# Nanobody variants against a PIN-family toxin component

## The target and its site

The target is a bacterial protein annotated as a putative toxin-antitoxin system toxin component of the PIN family; the chain used here may be one domain of it. PIN domains are best known as nucleases.

Target sequence: MIKIILDSNVIISGIVFGGKPRELLSHIVEGRLTLYLSKFIVDEILEILKRKFKYTQPMLFAVETELLSISVIIEPDNEINYIADDEDDNKILECAVSGGCDYIISGDHHLLSIAKYESIEIKSVSDFLDTI

The binder is a nanobody of 124 residues, which touches the target through its three CDR loops.

Starting binder sequence: QVQLVESGGGLVQPGGSLRLSCAASGFTVSNYEMAWFRQAPGKEREGVSWLMWFASLRTYVDSVKDRFTISRHNANNTVYLQMNMLKPEDTAIYYCAAAREYSFDFDESIVDYWGQGTQVTVSS

Folding the sequences together gives this model.
Amino acid sequence: MIKIILDSNVIISGIVFGGKPRELLSHIVEGRLTLYLSKFIVDEILEILKRKFKYTQPMLFAVETELLSISVIIEPDNEINYIADDEDDNKILECAVSGGCDYIISGDHHLLSIAKYESIEIKSVSDFLDTI
Amino acid sequence: QVQLVESGGGLVQPGGSLRLSCAASGFTVSNYEMAWFRQAPGKEREGVSWLMWFASLRTYVDSVKDRFTISRHNANNTVYLQMNMLKPEDTAIYYCAAAREYSFDFDESIVDYWGQGTQVTVSS
């Protein structure tokens, strides 16, 4: 089964707006892909939903519960400082390496410009959906 | 072609119960934001209940909290509204709705598909 990590904005886009990010999330929800997350990524999603989209505490609890139920939660124990001046993107790399993920799915230009880190391919949502 | 068909409406005495059904065809209810709206005589249509796509969160207008329950049954592509402890002020045409986005404030402008409606009348 393909192991993937999504950046926070891909997940938020699927939850809030739909489109191709939601199509990708539906594959995960239906168990066709294995999503990896860390506590850092989950907390970032919840913070953005609260601050930008004004989610209430019951809504945040429901989102957190679903994220935990559909993903493998990992806590990386090795730091990665590959991307200068972008600690959040390095956190994505740390999670992907620690989980042995096949893909990172992101819209972030910094991550996308790497294209591949070790054996991990970095793709946009659209490009990834075209490969599966 | 997309279709939403409501059923289960009717006449009931105050304190009674009804279960509304919304059978969907042309799409899968588990992939849409599903909701119930109602329109009382002489009033504008209002949201009643919303079922969040991503999580199992159910939202209700304050006047129906603890009396109404929205649910879905994916195997038969149907959404339900269980209405308990019905009051005369619950009298309305009830509409099933499906949207690509969700709105916790029951914004009708995002609704893609509407059912025809089913009449609920609460009267002694």
């Amino acid at each position: 089964m393909i192991k993937i990590i999504l950046d926070s904005n891909v997940i938020i886009s699927g939850i809030v707006f739909g489109g191709k990010p939601r199509e990708l999330l539906s594959h995960i929800v239906e168990g066709r892909l294995t999503l990896y997350l860390s506590k850092f990524i989950v907390d970032e999603i919840l913070e953005i939903l609260k601050r930008k989209f004004k989610y209430t505490q019951p809504m945040l609890f429901a989102v957190e519960t679903e994220l935990l139920s559909i993903s493998v939660i990992i806590e990386p124990d090795n730091e990665i400082n590959y991307i200068a001046d972008d600690e959040d993107d390095n956190k994505i790399l740390e999670c992907a390496v620690s989980g042995g993920c096949d893909y990172i799915i992101s819209g972030d230009h910094h991550l996308l410009s790497i294209a591949k880190y070790e054996s991990i391919e970095i793709k946009s949502v659209s490009d990834f959906l075209d490969t599966i | 072609q997309v279709q939403l068909v409501e059923s289960g409406g009717g006449l009931v005495q105050p304190g009674g119960s009804l279960r509304l059904s919304c059978a969907a065809s042309g799409f899968t209810v588990s992939n849409y934001e599903m909701a119930w709206f109602r329109q009382a005589p002489g009033k504008e249509r209002e949201g009643v209940s919303w079922l969040m796509w991503f999580a199992s969160l159910r939202t209700y207008v304050d006047s129906v909290k603890d009396r109404f329950t929205i649910s879905r049954h994916n195997a038969n592509n149907t959404v339900y509204l269980q209405m308990n402890m019905l009051k005369p002020e619950d009298t309305a045409i009830y509409y099933c709705a499906a949207a690509r986005e969700y709105s916790f404030d029951f914004d009708e402008s995002i609704v893609d598909y509407w059912g025809q409606g089913t009449q609920v009348t609460v009267s002694s």

Residues are numbered sequentially along each chain. Both the complexes and the binding outcomes below are computed, not measured.

The site is a mostly helical surface. One part runs from target G14 to V29 and includes R22, a positive charge. The other runs from target F53 to I70, where greasy residues (M59, A62, V63, L67, I70) surround the acidic E66. Target K54 and Y55 lie in a loop.

In the starting model, binder E33 in CDR1 formed a salt bridge with target R22. CDR2 supplied most of the rest: M52 lay against Y55, W53 against R22, L25 and S26, F54 against I15, V63, E66, L67 and I70, A55 against A62, and L57 against M59. From CDR3, F104 also reached M59.

## M52W and W53H

The first variant changed two neighbors in CDR2. M52 had rested on target Y55, and W53 had covered target R22, L25 and S26.

The binder bearing M52W and W53H was predicted to engage the target far less tightly than the working design did. The model gave no reliable placement for either new side chain. Histidine is smaller and more polar than tryptophan, so lost greasy cover may have contributed, but the two mutations cannot be separated. The working design stayed as it was.

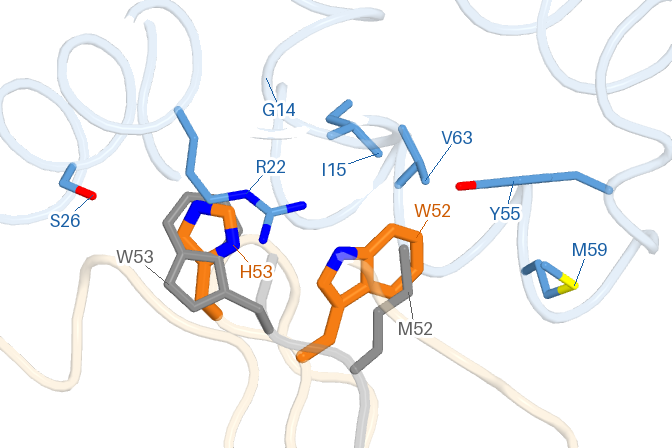
M52W and W53H near target G14, I15, R22, S26, Y55, M59 and V63, with the old side chains in gray, the new ones in orange and the target's residues in blue. These views use one predicted model apiece and draw its polar contacts as dashes; some don't hold up in repeat predictions, and the text doesn't count them.

## A55V and F104Y

This variant paired A55V in CDR2 with F104Y in CDR3. A55 had sat against target A62, and F104 against target M59.

The binder bearing A55V and F104Y was predicted to stick to the target worse than the working design. Neither new contact could be read with confidence. Valine's extra bulk beside A62 is a plausible problem, though the tyrosine's added hydroxyl may have mattered too. Neither mutation was kept.

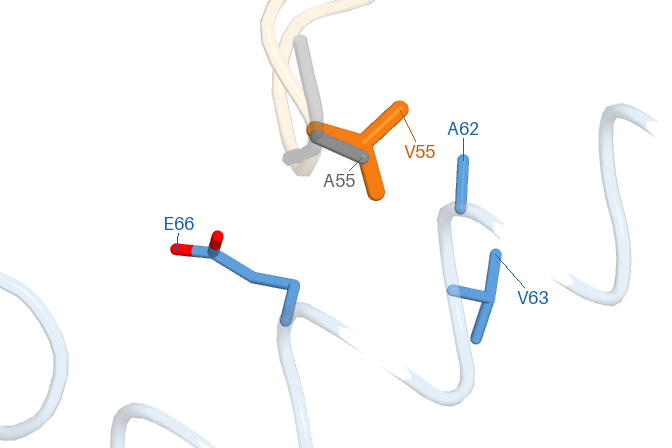
A55V beside target A62, V63 and E66.

## E33T and R100Y

E33 in CDR1 had paired its negative charge with target R22. R100 in CDR3 had made no steady contact. The variant replaced them with threonine and tyrosine.

With the working design as the baseline, E33T and R100Y together lowered predicted affinity for the target. The new side chains had no dependable placement. Threonine carries no charge to pair with R22, which probably hurt, but the share due to R100Y is unknown. The working design was unchanged.

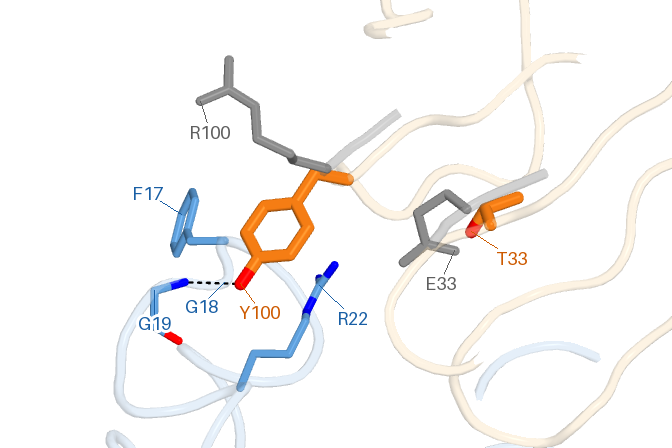
E33T and R100Y near target F17, G18, G19 and R22.

## F104P

This variant changed only F104, the CDR3 residue lying against target M59.

Computed F104P vs. the working design; the outcome was flat for binding. P104 made no steady contact of its own, while binder E101 now lay against target F17. That gain may have offset the lost aromatic contact. With no predicted advantage, F104 was retained.

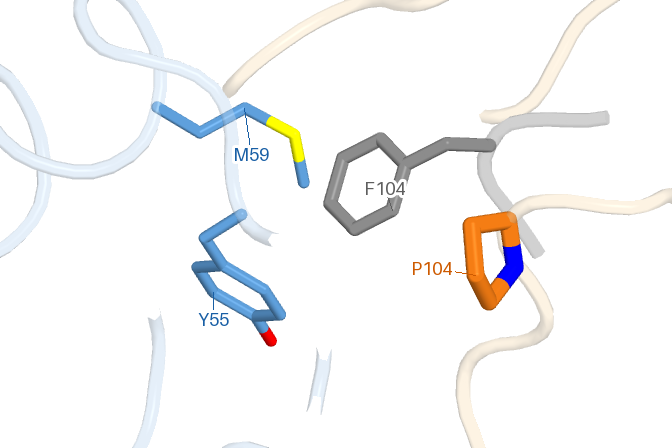
F104P near target Y55 and M59.

## A55L

A55 was changed alone, from the small side chain resting on target A62 to a leucine.

The binder bearing A55L was predicted to engage the target far less tightly than the working design did. The leucine's contacts were not resolved. Since nothing else changed, the loss belongs to this mutation, and the likeliest reason is that the space beside A62 is too tight for a larger side chain. A55 stayed.

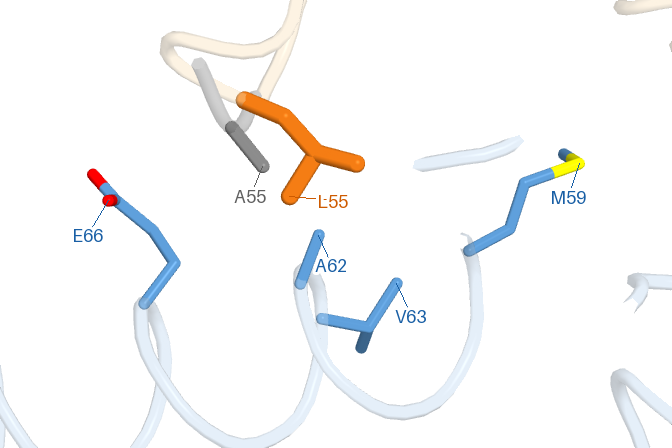
A55L beside target M59, A62, V63 and E66.

## F54I and L57A

Two CDR2 residues changed here. F54 had lain across target I15, V63, E66, L67 and I70, and L57 had touched target M59.

The binder bearing F54I and L57A was predicted to stick to the target far worse than the working design. No trustworthy contacts emerged for either replacement. Both mutations remove greasy bulk, and F54I also removes an aromatic ring, so weaker packing is a reasonable inference. Which loss weighed more cannot be told. Both original residues stayed.

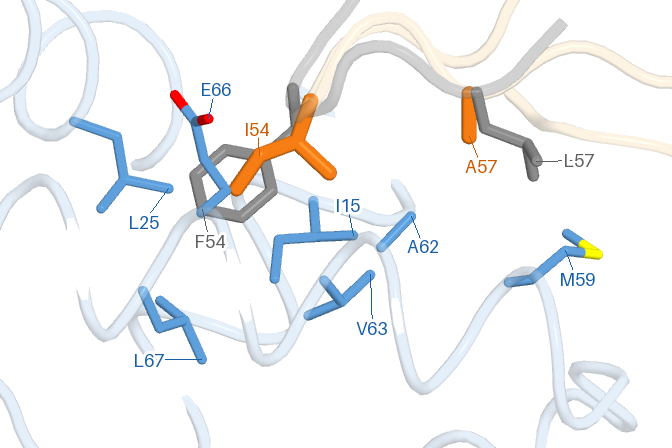
F54I and L57A near target I15, L25, M59, A62, V63, E66 and L67.

## R100S and F106G

Both mutations fell in CDR3, at residues that had made no steady contact with the target.

With the working design as the baseline, R100S and F106G together raised predicted affinity for the target. The backbone of S100 now hydrogen-bonded to target R22, and binder E101 lay against target F17. G106 still touched nothing steadily. Removing a positive charge near the positively charged R22 may have helped, but the pair was tested only together. Both mutations were carried into the working design.

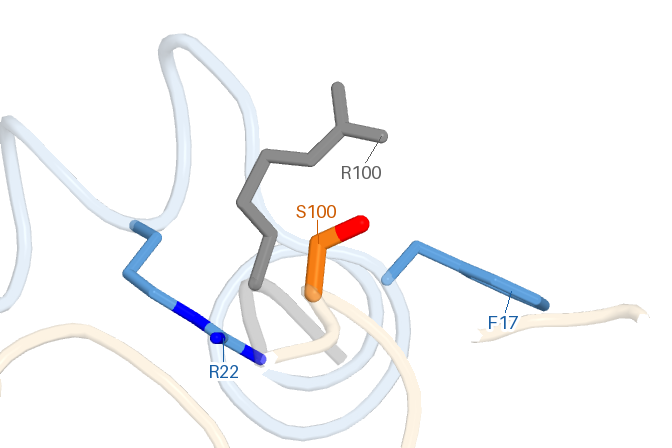
R100S near target F17 and R22.

## E33S and W53D

E33 still held its salt bridge with target R22. In the updated working design, the W53 side chain hydrogen-bonded to the backbone of target G14 and I15 and also packed against G14, I15, R22 and L25. The variant put serine at 33 and aspartate at 53.

Computed E33S and W53D vs. the working design; the outcome was strongly negative for predicted binding. Neither replacement had a well-defined placement. The variant gave up a charge at 33 and a large aromatic at 53, and either loss could plausibly be costly. Both original residues stayed.

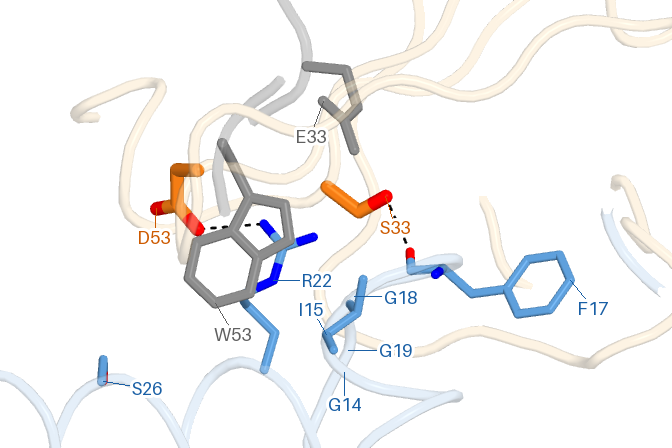
E33S and W53D near target G14, I15, F17, G18, G19, R22 and S26.

## E33M and E101D

This variant replaced the E33 that paired with target R22 and shortened E101, which rested on target F17.

The binder bearing E33M and E101D was predicted to engage the target far less tightly than the working design did. The new contacts stayed unresolved. Methionine has size but no charge to offer R22, a likely handicap. Aspartate keeps the charge at 101 but reaches less far, so it may have contributed as well. Neither mutation was adopted.

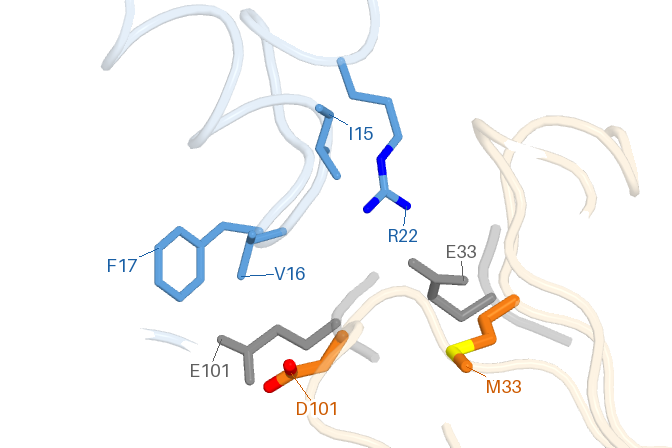
E33M and E101D near target I15, V16, F17 and R22.

## A55Y and F104L

A55 rested on target A62 and F104 on target M59. They became tyrosine and leucine.

The binder bearing A55Y and F104L was predicted to stick to the target far worse than the working design. The model did not settle on contacts for either. Tyrosine is far larger than alanine, so crowding beside A62 is again the likely reason, with any effect of F104L hidden beneath it. The working design kept A55 and F104.

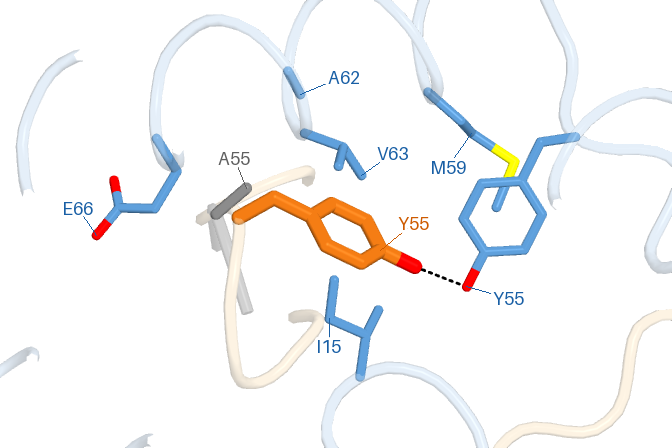
A55Y near target I15, Y55, M59, A62, V63 and E66.

## L57I

L57 in CDR2 lay against target M59. The single mutation exchanged leucine for isoleucine, which has the same atoms but branches closer to the backbone.

With the working design as the baseline, L57I raised predicted affinity for the target by a large margin. I57 kept M59 and added target A62, while binder Y102 lost its contact with M59. The different shape probably fits this greasy patch better. I57 joined the working design.

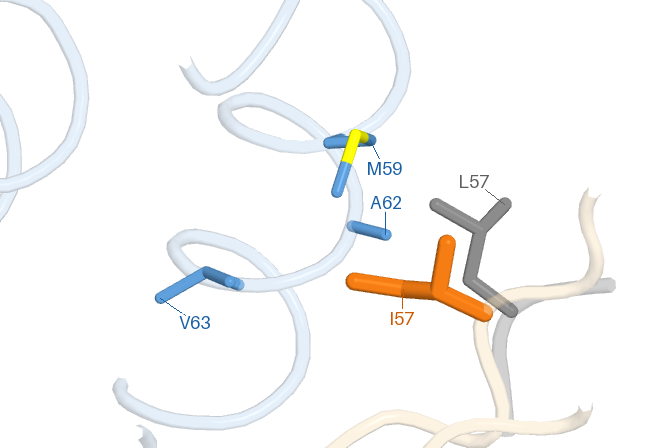
L57I near target M59, A62 and V63.

## F54W

F54 now packed against target I15, L25, V63, E66, L67 and I70. This variant replaced it with the larger tryptophan and changed nothing else.

Computed F54W vs. the working design; the outcome was strongly negative for predicted binding. No confident contacts could be assigned to W54. Tryptophan is also aromatic, so the likely trouble is its size in a space already filled by phenylalanine. F54 stayed.

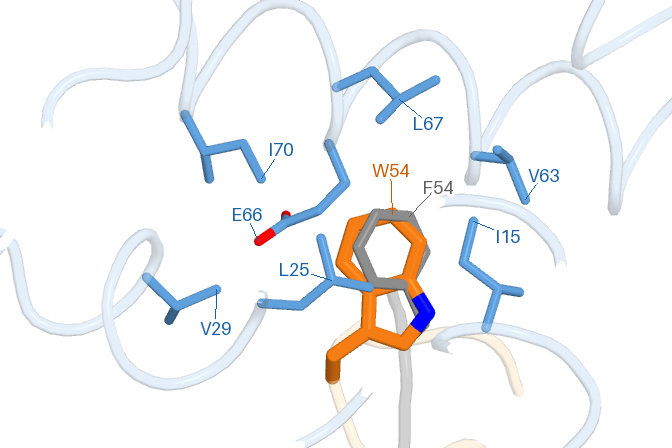
F54W near target I15, L25, V29, V63, E66, L67 and I70.

## S100F and F104Y

The backbone of S100 hydrogen-bonded to target R22, and F104 packed against target K54, Y55 and M59. Both CDR3 residues changed.

The binder bearing S100F and F104Y was predicted to engage the target far less tightly than the working design did. F100 kept the backbone bond to R22, and the Y104 side chain hydrogen-bonded to the backbone of K54. Elsewhere, N31 lost its backbone bond to R22, M52 its contact with M59, and W53 its bond to the backbone of G14. Those losses may outweigh the gain, though their cause is unclear. Neither mutation was kept.

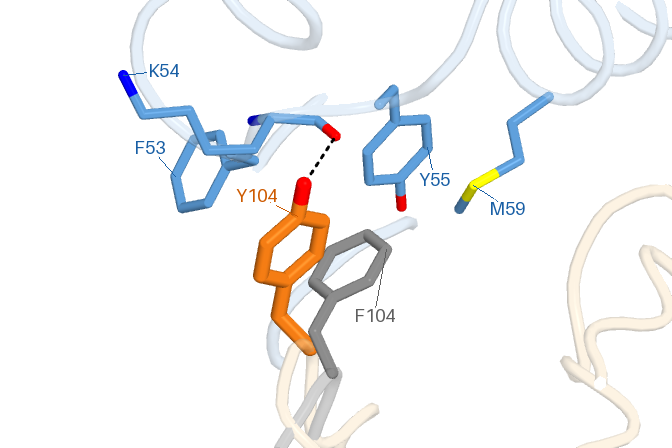
F104Y near target F53, K54, Y55 and M59.

## N31T and V111I

N31 in CDR1 hydrogen-bonded to target R22 through its backbone. V111, late in CDR3, had no steady contact. They became threonine and isoleucine.

The binder bearing N31T and V111I was predicted to stick to the target better than the working design. The listed contacts of both residues were unchanged: T31 kept the backbone bond, and I111 still touched nothing steadily. The contacts therefore do not explain the gain or divide it between the two. Both mutations entered the working design.

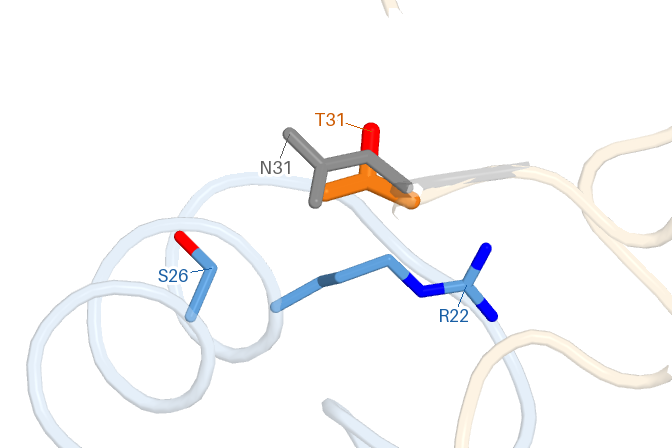
N31T near target R22 and S26.

## I57M and E101K

I57 packed against target M59 and A62, and E101 against target F17. The variant introduced methionine and lysine.

With the working design as the baseline, I57M and E101K together lowered predicted affinity for the target by a large margin. M57 even added target V63 to its contacts, and K101 still lay on F17. Contact counts thus fail to account for the drop. Reversing the charge at 101, in a region that includes R22, is one possible cause. I57 and E101 stayed.

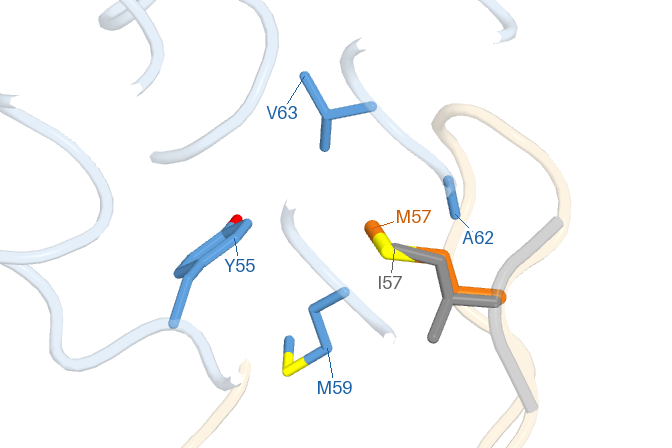
I57M near target Y55, M59, A62 and V63.

## Y102N and F104A

Y102 made only a marginal contact with target M59, while F104 packed against target Y55 and M59. They became asparagine and alanine.

Computed Y102N and F104A vs. the working design; the outcome was strongly negative for predicted binding. N102 gained a backbone-to-backbone hydrogen bond with V16, but A104 made no steady contact. M52 also lost Y55, and F54 lost L25. The reduced greasy contact probably outweighed the new bond, without showing which mutation was responsible. Y102 and F104 were retained.

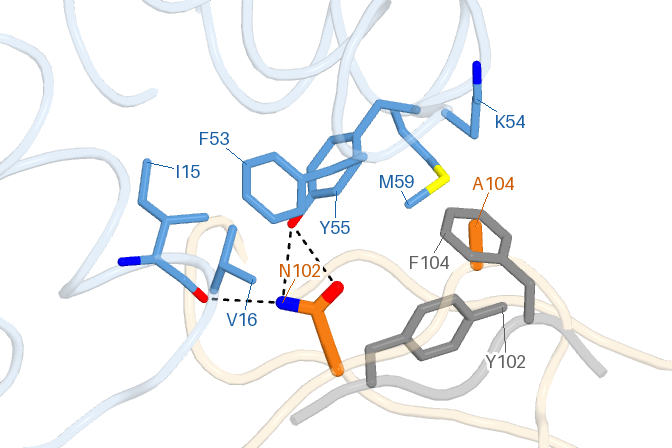
Y102N and F104A near target I15, V16, F53, K54, Y55 and M59.

## A55L and Y102W

A55 now touched target A62 and E66, and Y102 still only grazed M59. Leucine and tryptophan replaced them.

The binder bearing A55L and Y102W was predicted to engage the target far less tightly than the working design did. Neither new side chain was placed reliably. Leucine at 55 had already been predicted harmful alone, so crowding there is a likely contributor. Y102W cannot be judged from this pairing, and neither mutation was carried forward.

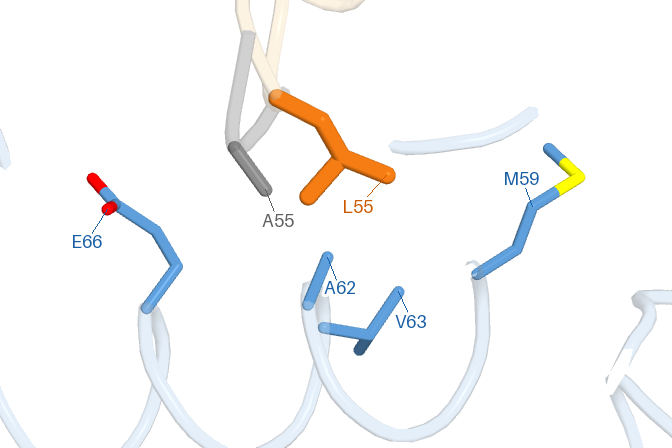
A55L near target M59, A62, V63 and E66.

## The final design

The best design overall was the one carrying N31T, L57I, R100S, F106G and V111I. It was predicted to bind far better than the starting nanobody, with a confidently modeled interface.

Final binder sequence: QVQLVESGGGLVQPGGSLRLSCAASGFTVSTYEMAWFRQAPGKEREGVSWLMWFASIRTYVDSVKDRFTISRHNANNTVYLQMNMLKPEDTAIYYCAAASEYSFDGDESIIDYWGQGTQVTVSS

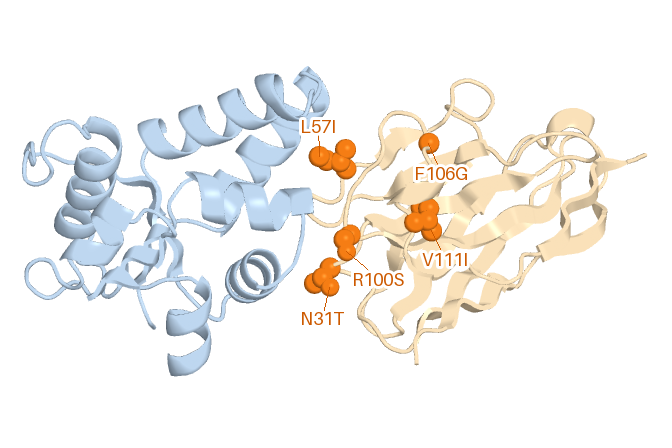
The whole final complex, with the target in pale blue, the binder in pale orange and the side chains that differ from the start as orange spheres.

## What this target wants from a binder

The predictions favor a CDR2 that fills the greasy helical surface closely. At 54 they favor phenylalanine: tryptophan alone was far worse, and isoleucine failed alongside L57A. At 55 they favor alanine. Leucine failed alone, and valine and tyrosine fared poorly in pairs, so bulk beside target A62 and E66 is best avoided. At 57, isoleucine was clearly preferred to leucine; alanine and methionine appeared only in losing pairs.

W53 is worth keeping for its broad contact with target G14, I15, R22, L25 and S26 and its side-chain bond to the backbone of G14 and I15. Histidine and aspartate there both accompanied large losses, though never alone. M52, resting on target Y55, was tested only once, also in a pair.

Around target R22, the predictions favor a negative charge at 33. Threonine, serine and methionine all came with losses, each beside another mutation. The backbones of T31 and S100 add hydrogen bonds to R22. Serine at 100 came with a gain alongside F106G, while tyrosine and phenylalanine there appeared in losing pairs. Glutamate at 101, against target F17, is the safer choice over aspartate or lysine, though neither was isolated.

Position 104 is less settled. F104 packs on target Y55 and M59, yet proline alone was predicted neutral in the starting design. Tyrosine, leucine and alanine appeared only in losing pairs, so keeping phenylalanine is the cautious course. The benefit of N31T with V111I remains unexplained, and the two are best kept together until tested apart.